Mutations in a minibinder against Lachnospiraceae guanylate kinase

Target sequence: MGNIYCIMGKSASGKDTIYKRLLDLQPVSLRSIVTYTTRPIRSEEQDGVEYKFVTFDVLKKMRKQGVVIEERCYHTVHGDWYYFTADDGQIKDDETYLLVQTPEGYKALRDYFGRSRVRPLYIEVEDGLRLARAVERERLEAIPRYAELCRRYIADEADFAEPVLLSLGIEKRYQNADFDKCIAELSEDLKEFLKASRQNEAAGKGEPGKLIYPPKNK

Starting binder, 65 residues: GRQEALEAQIAKLEDLGARHPVKRGMAAFIVDAARAGFINARQMREIVSLTEIELRKYYDRMFPQ

The site on guanylate kinase is mostly helical and lies between Asp127 and Ala161. It offers largely nonpolar side chains, including Leu131, Tyr146, Cys150, Tyr153 and Ile154, alongside charged ones such as Arg139, Arg151, Glu157 and Asp159. The binder meets it with its second and third helices and nearby loops. All structures and binding outcomes here are computed, and none has been measured in an experiment.

Each trial is made from the running best, initially the starting binder, and compared with it. Mutations carry forward only when a variant becomes the running best.

Trial 1. What does Met26Ile do? Prediction: The variant is expected to be a much weaker binder. Met26, on the binder's second helix, nestles against the target's Leu131, Cys150, Tyr153 and Ile154. With isoleucine, the binder cannot be placed reliably. A shorter side chain that branches near the backbone may fit poorly where flexible methionine sits.

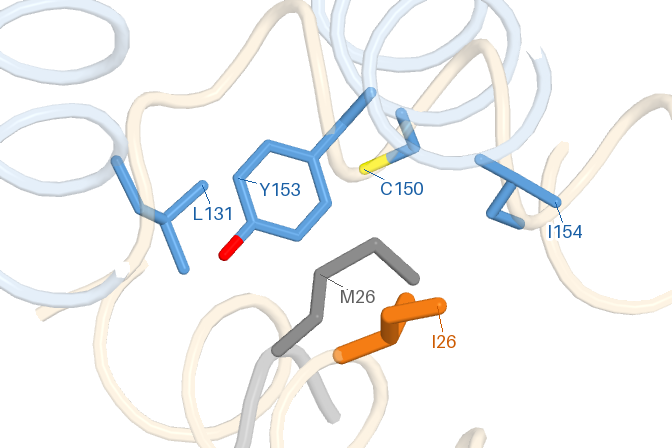
Met26Ile, overlaid on the earlier pose, with the old side chain gray, the new one orange, and target Leu131, Cys150, Tyr153 and Ile154 blue. Throughout, dashed lines are the polar contacts of just the one model drawn; the description keeps to bonds found in a majority of the models.

Trial 2. How does Gly25Leu fare? Prediction: A much stronger binder is expected, and it becomes the running best. Gly25, on the second helix, only grazes the target's Leu131, whereas leucine rests against both Leu131 and Asp127, probably burying more nonpolar surface. Meanwhile, binder Phe29 trades target Val135 for Gly128, and binder Gln43 loosens its contact with target Tyr146.

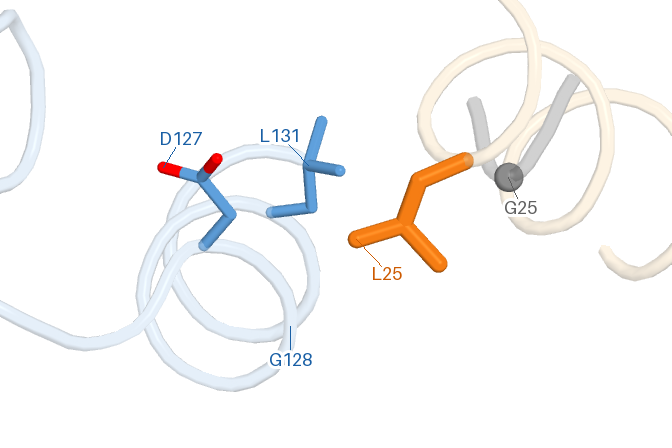
Gly25Leu beside target Asp127, Gly128 and Leu131.

Trial 3. What follows from Ile39Gln+Tyr58Phe? Prediction: This is expected to be a far weaker binder. Ile39, in a binder loop, lies against target Tyr146, while Tyr58, on the third helix, meets target Ile154, Glu157 and Ala158. The variant has no dependable bound arrangement. Either added polarity at 39 or the missing hydroxyl at 58 could be responsible.

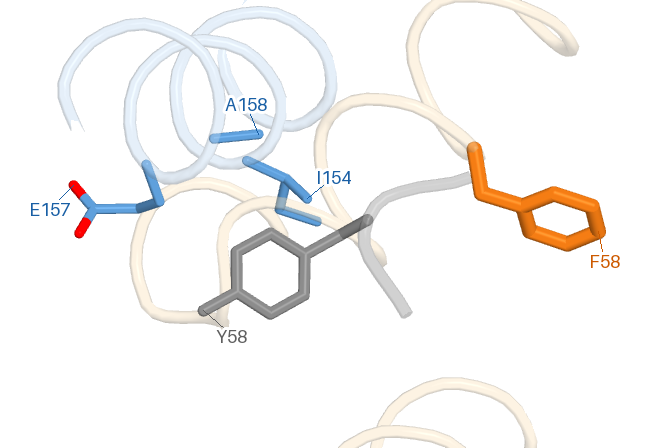
Tyr58Phe, overlaid on the earlier pose, with target Ile154, Glu157 and Ala158.

Trial 4. What about Leu25Ile? Prediction: A weaker binder is expected. Isoleucine keeps the contact with target Leu131 but loses Asp127, although binder Arg61 gains packing against target Asp159. Since the two side chains are equal in size, leucine's shape and reach seem to matter.

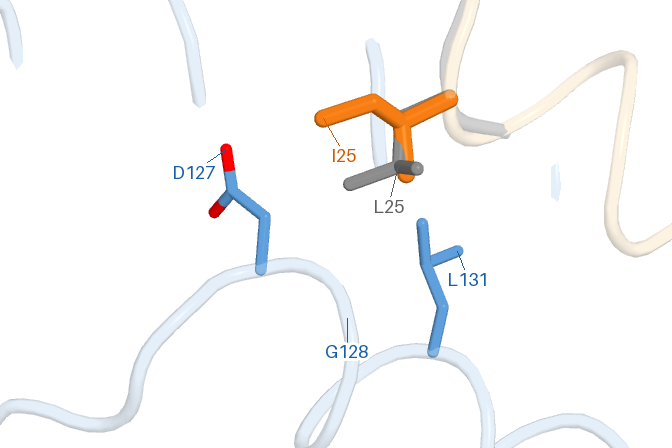
Leu25Ile with target Asp127, Gly128 and Leu131.

Trial 5. How does Phe29Met+Leu50Val compare? Prediction: Binding is expected to stay about the same. At 29, on the second helix, methionine keeps target Leu131 and Ala132 but gives up Gly128. At 50, on the third, valine keeps target Ala147 and adds Arg151. Binder Ile47 also loses target Cys150. The changes may each be minor, or they may cancel.

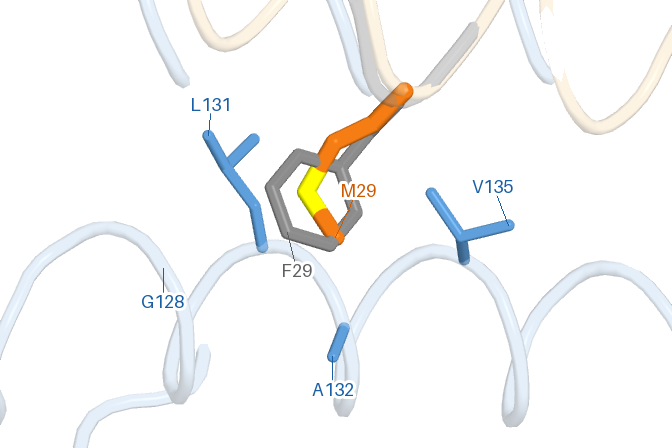
Phe29Met near target Gly128, Leu131, Ala132 and Val135.

Trial 6. What does Leu50Thr do alone? Prediction: The variant is expected to be a comparable binder. Like valine, threonine retains target Ala147 and picks up Arg151, while binder Ile47 again parts from target Cys150. Position 50 apparently does not need a large hydrophobic side chain.

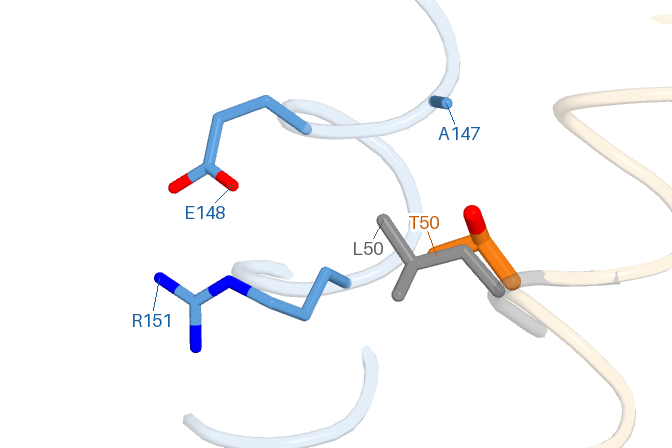
Leu50Thr beside target Ala147, Glu148 and Arg151.

Trial 7. What comes of Phe38Trp+Leu50Asp? Prediction: The pair is expected to give a much weaker binder. In the binder's loop, tryptophan keeps phenylalanine's contact with target Arg139 and adds Val135. Asp50 exchanges contact with target Ala147 for a salt bridge to Arg151. These contacts do not readily explain the drop. Tryptophan's bulk or the cost of stripping water from aspartate might, but neither mutation is tried alone.

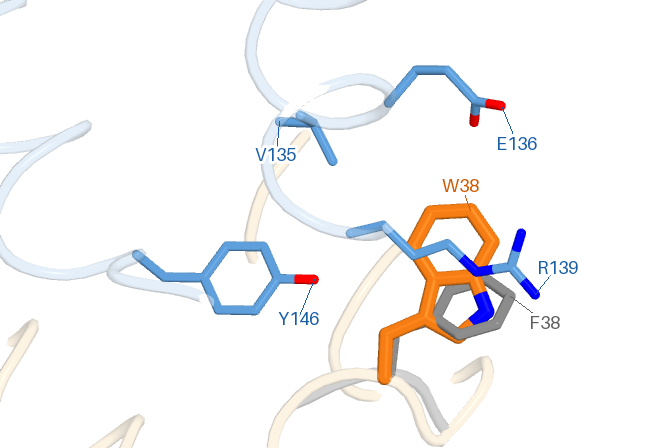
Phe38Trp among target Val135, Glu136, Arg139 and Tyr146.

Trial 8. How does Met26Gln+Gln43Trp fare? Prediction: A far weaker binder is expected. Glutamine puts a polar amide where Met26 meets the target's nonpolar cluster around Cys150. Tryptophan adds bulk on the third helix, where Gln43 only brushes target Pro144 and Tyr146. No trustworthy pose emerges. Losing methionine is a plausible cause, though the two effects cannot be separated.

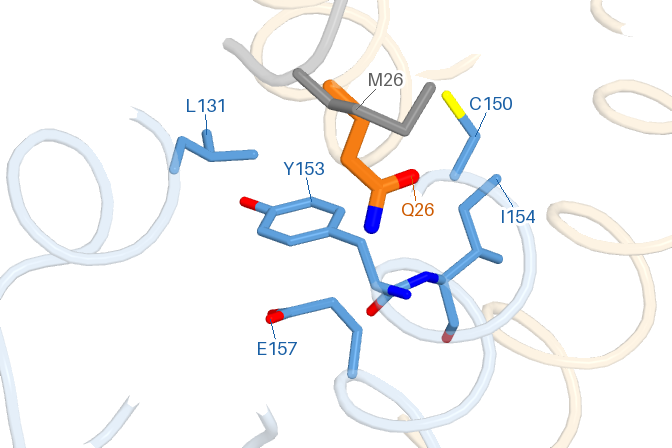
Met26Gln, overlaid on the earlier pose, with target Leu131, Cys150, Tyr153, Ile154 and Glu157.

Trial 9. What happens with Met26Val? Prediction: It is expected to be a much weaker binder. Valine still touches target Leu131, Cys150 and Tyr153 but no longer reaches Ile154. Taken with isoleucine's result, this suggests that the position needs methionine's length and flexibility as well as its hydrophobicity.

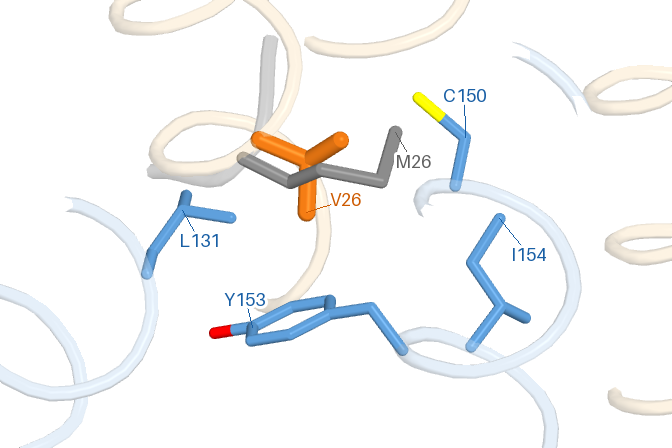
Met26Val with target Leu131, Cys150, Tyr153 and Ile154.

Trial 10. What is the effect of Leu25Gln+Ile30Leu? Prediction: Binding is expected to be far weaker. On the second helix, Leu25 contacts target Asp127 and Leu131, and Ile30 contacts target Cys150. Once both are replaced, the binder's placement is uncertain. Glutamine may suit Leu131 poorly, or the altered branching at 30 may disturb the fit.

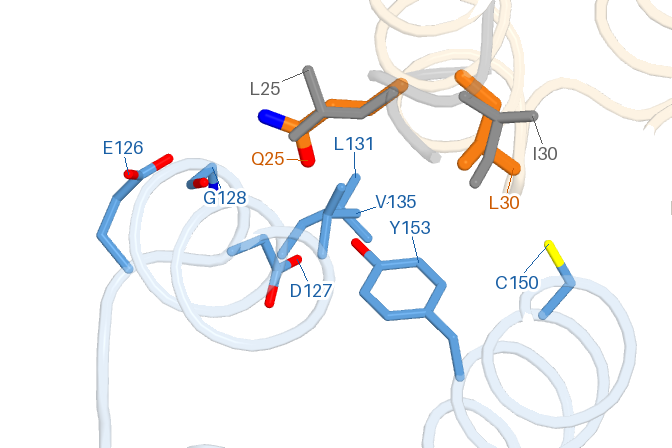
Leu25Gln+Ile30Leu with target residues including Asp127, Leu131 and Cys150.

Trial 11. How does Gln43Lys+Glu54Arg compare? Prediction: This variant is expected to be a much weaker binder. Gln43 has little contact with the target, but Glu54, on the same helix, lies against target Arg151 and Ile154. Arginine at 54 could repel Arg151, though that remains a guess because the variant has no reliable pose and carries both mutations.

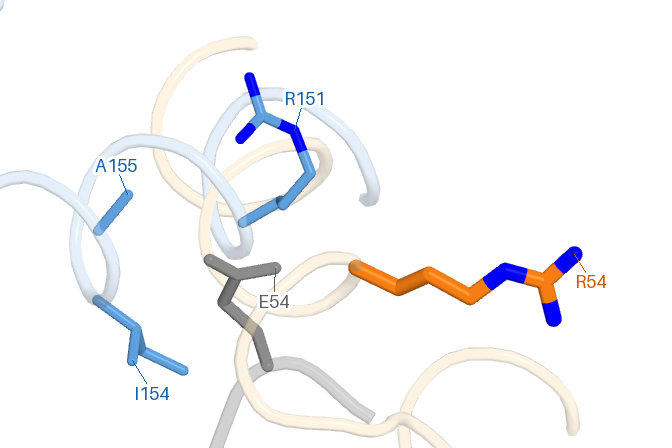
Glu54Arg, overlaid on the earlier pose, with target Arg151, Ile154 and Ala155.

Trial 12. What does Met26Ile do with Leu25 present? Prediction: Once again, a much weaker binder is expected. Methionine's fit against target Leu131, Cys150, Tyr153 and Ile154 gives way to a poorly defined complex. The neighbouring leucine evidently cannot compensate.

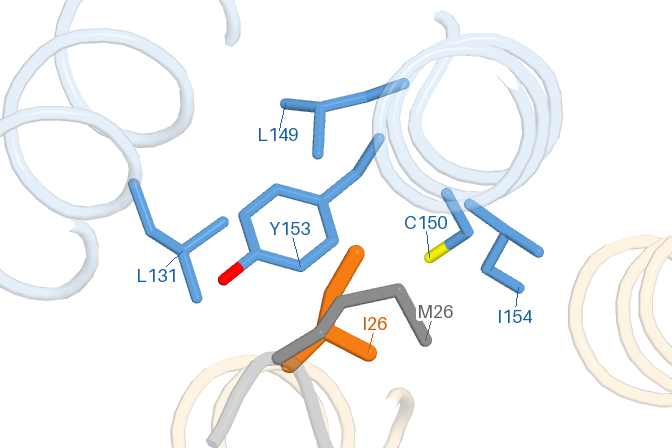
Met26Ile near target Leu131, Leu149, Cys150, Tyr153 and Ile154.

Trial 13. What follows from Lys23Val+Leu50Thr? Prediction: The variant is expected to be a stronger binder and becomes the running best. Lys23, in a binder loop, forms a salt bridge with target Glu157 in the starting design but has no stable contact once Leu25 is present. Valine instead settles against target Ile154. Thr50 keeps target Ala147 and adds Arg151, while binder Ile47 and Leu55 lose target Cys150 and Ile154, respectively. Because Leu50Thr alone changes little, the gain probably comes from Val23's nonpolar contact.

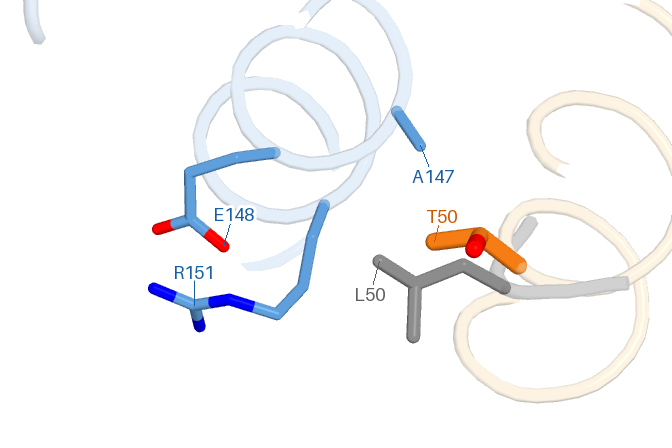
Leu50Thr with target Ala147, Glu148 and Arg151.

Trial 14. What about Phe38Arg? Prediction: A binder of similar strength is expected. Arginine lies against target Arg139 as phenylalanine does, but brings like charges close together. Stacking of the side chains, or surrounding water, may offset the repulsion.

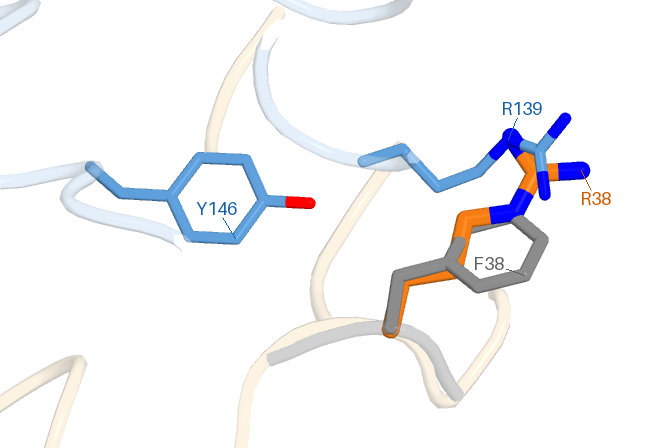
Phe38Arg beside target Arg139 and Tyr146.

Trial 15. How does Ile47Val fare? Prediction: Binding is expected to be essentially unchanged. On the third helix, valine keeps target Tyr146 and Ala147 and adds Cys150, while binder Glu46 loses Ala147. A slightly smaller nonpolar side chain seems to serve equally well.

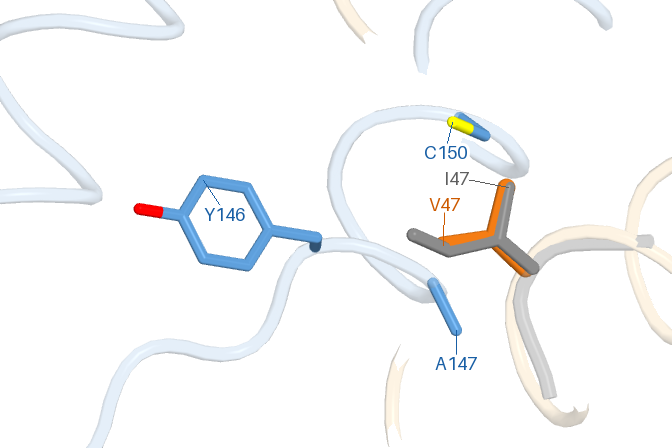
Ile47Val near target Tyr146, Ala147 and Cys150.

The overall best design is Lys23Val+Gly25Leu+Leu50Thr, which is expected to be a much stronger binder than the start and has a confidently modelled interface.

Final sequence: GRQEALEAQIAKLEDLGARHPVVRLMAAFIVDAARAGFINARQMREIVSTTEIELRKYYDRMFPQ

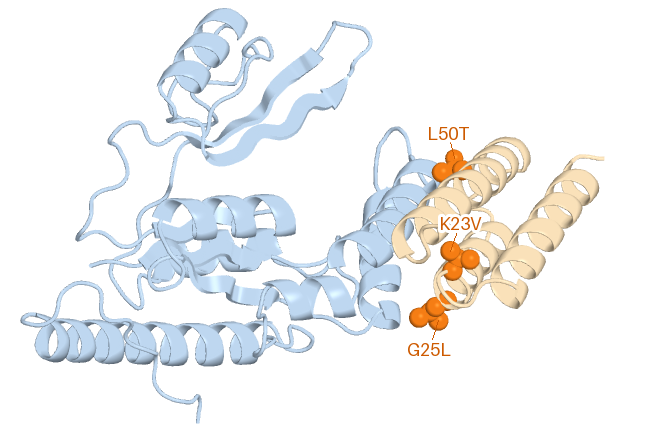
The final complex, with the target pale blue, the binder pale orange, and side chains that differ from the start as orange spheres.

What does this target want from a binder? The predictions favor a well-fitted nonpolar core: Met26 against target Leu131, Cys150, Tyr153 and Ile154, flanked by Leu25 reaching target Asp127 and Leu131 and, probably, Val23 on target Ile154. Around this core, the binder's Phe29, Ile30, Ile39 and third helix extend the modelled interface, with Glu54 beside target Arg151 and Arg61 forming a salt bridge to target Asp159.

There is more freedom at binder position 38 (phenylalanine or arginine), 47 (isoleucine or valine) and 50 (leucine or threonine). The predictions disfavor isoleucine or valine at 26, and glycine or isoleucine at 25. Less certainly, since the evidence comes from paired mutations, they also argue against glutamine at 25, 26 or 39, aspartate at 50 and arginine at 54.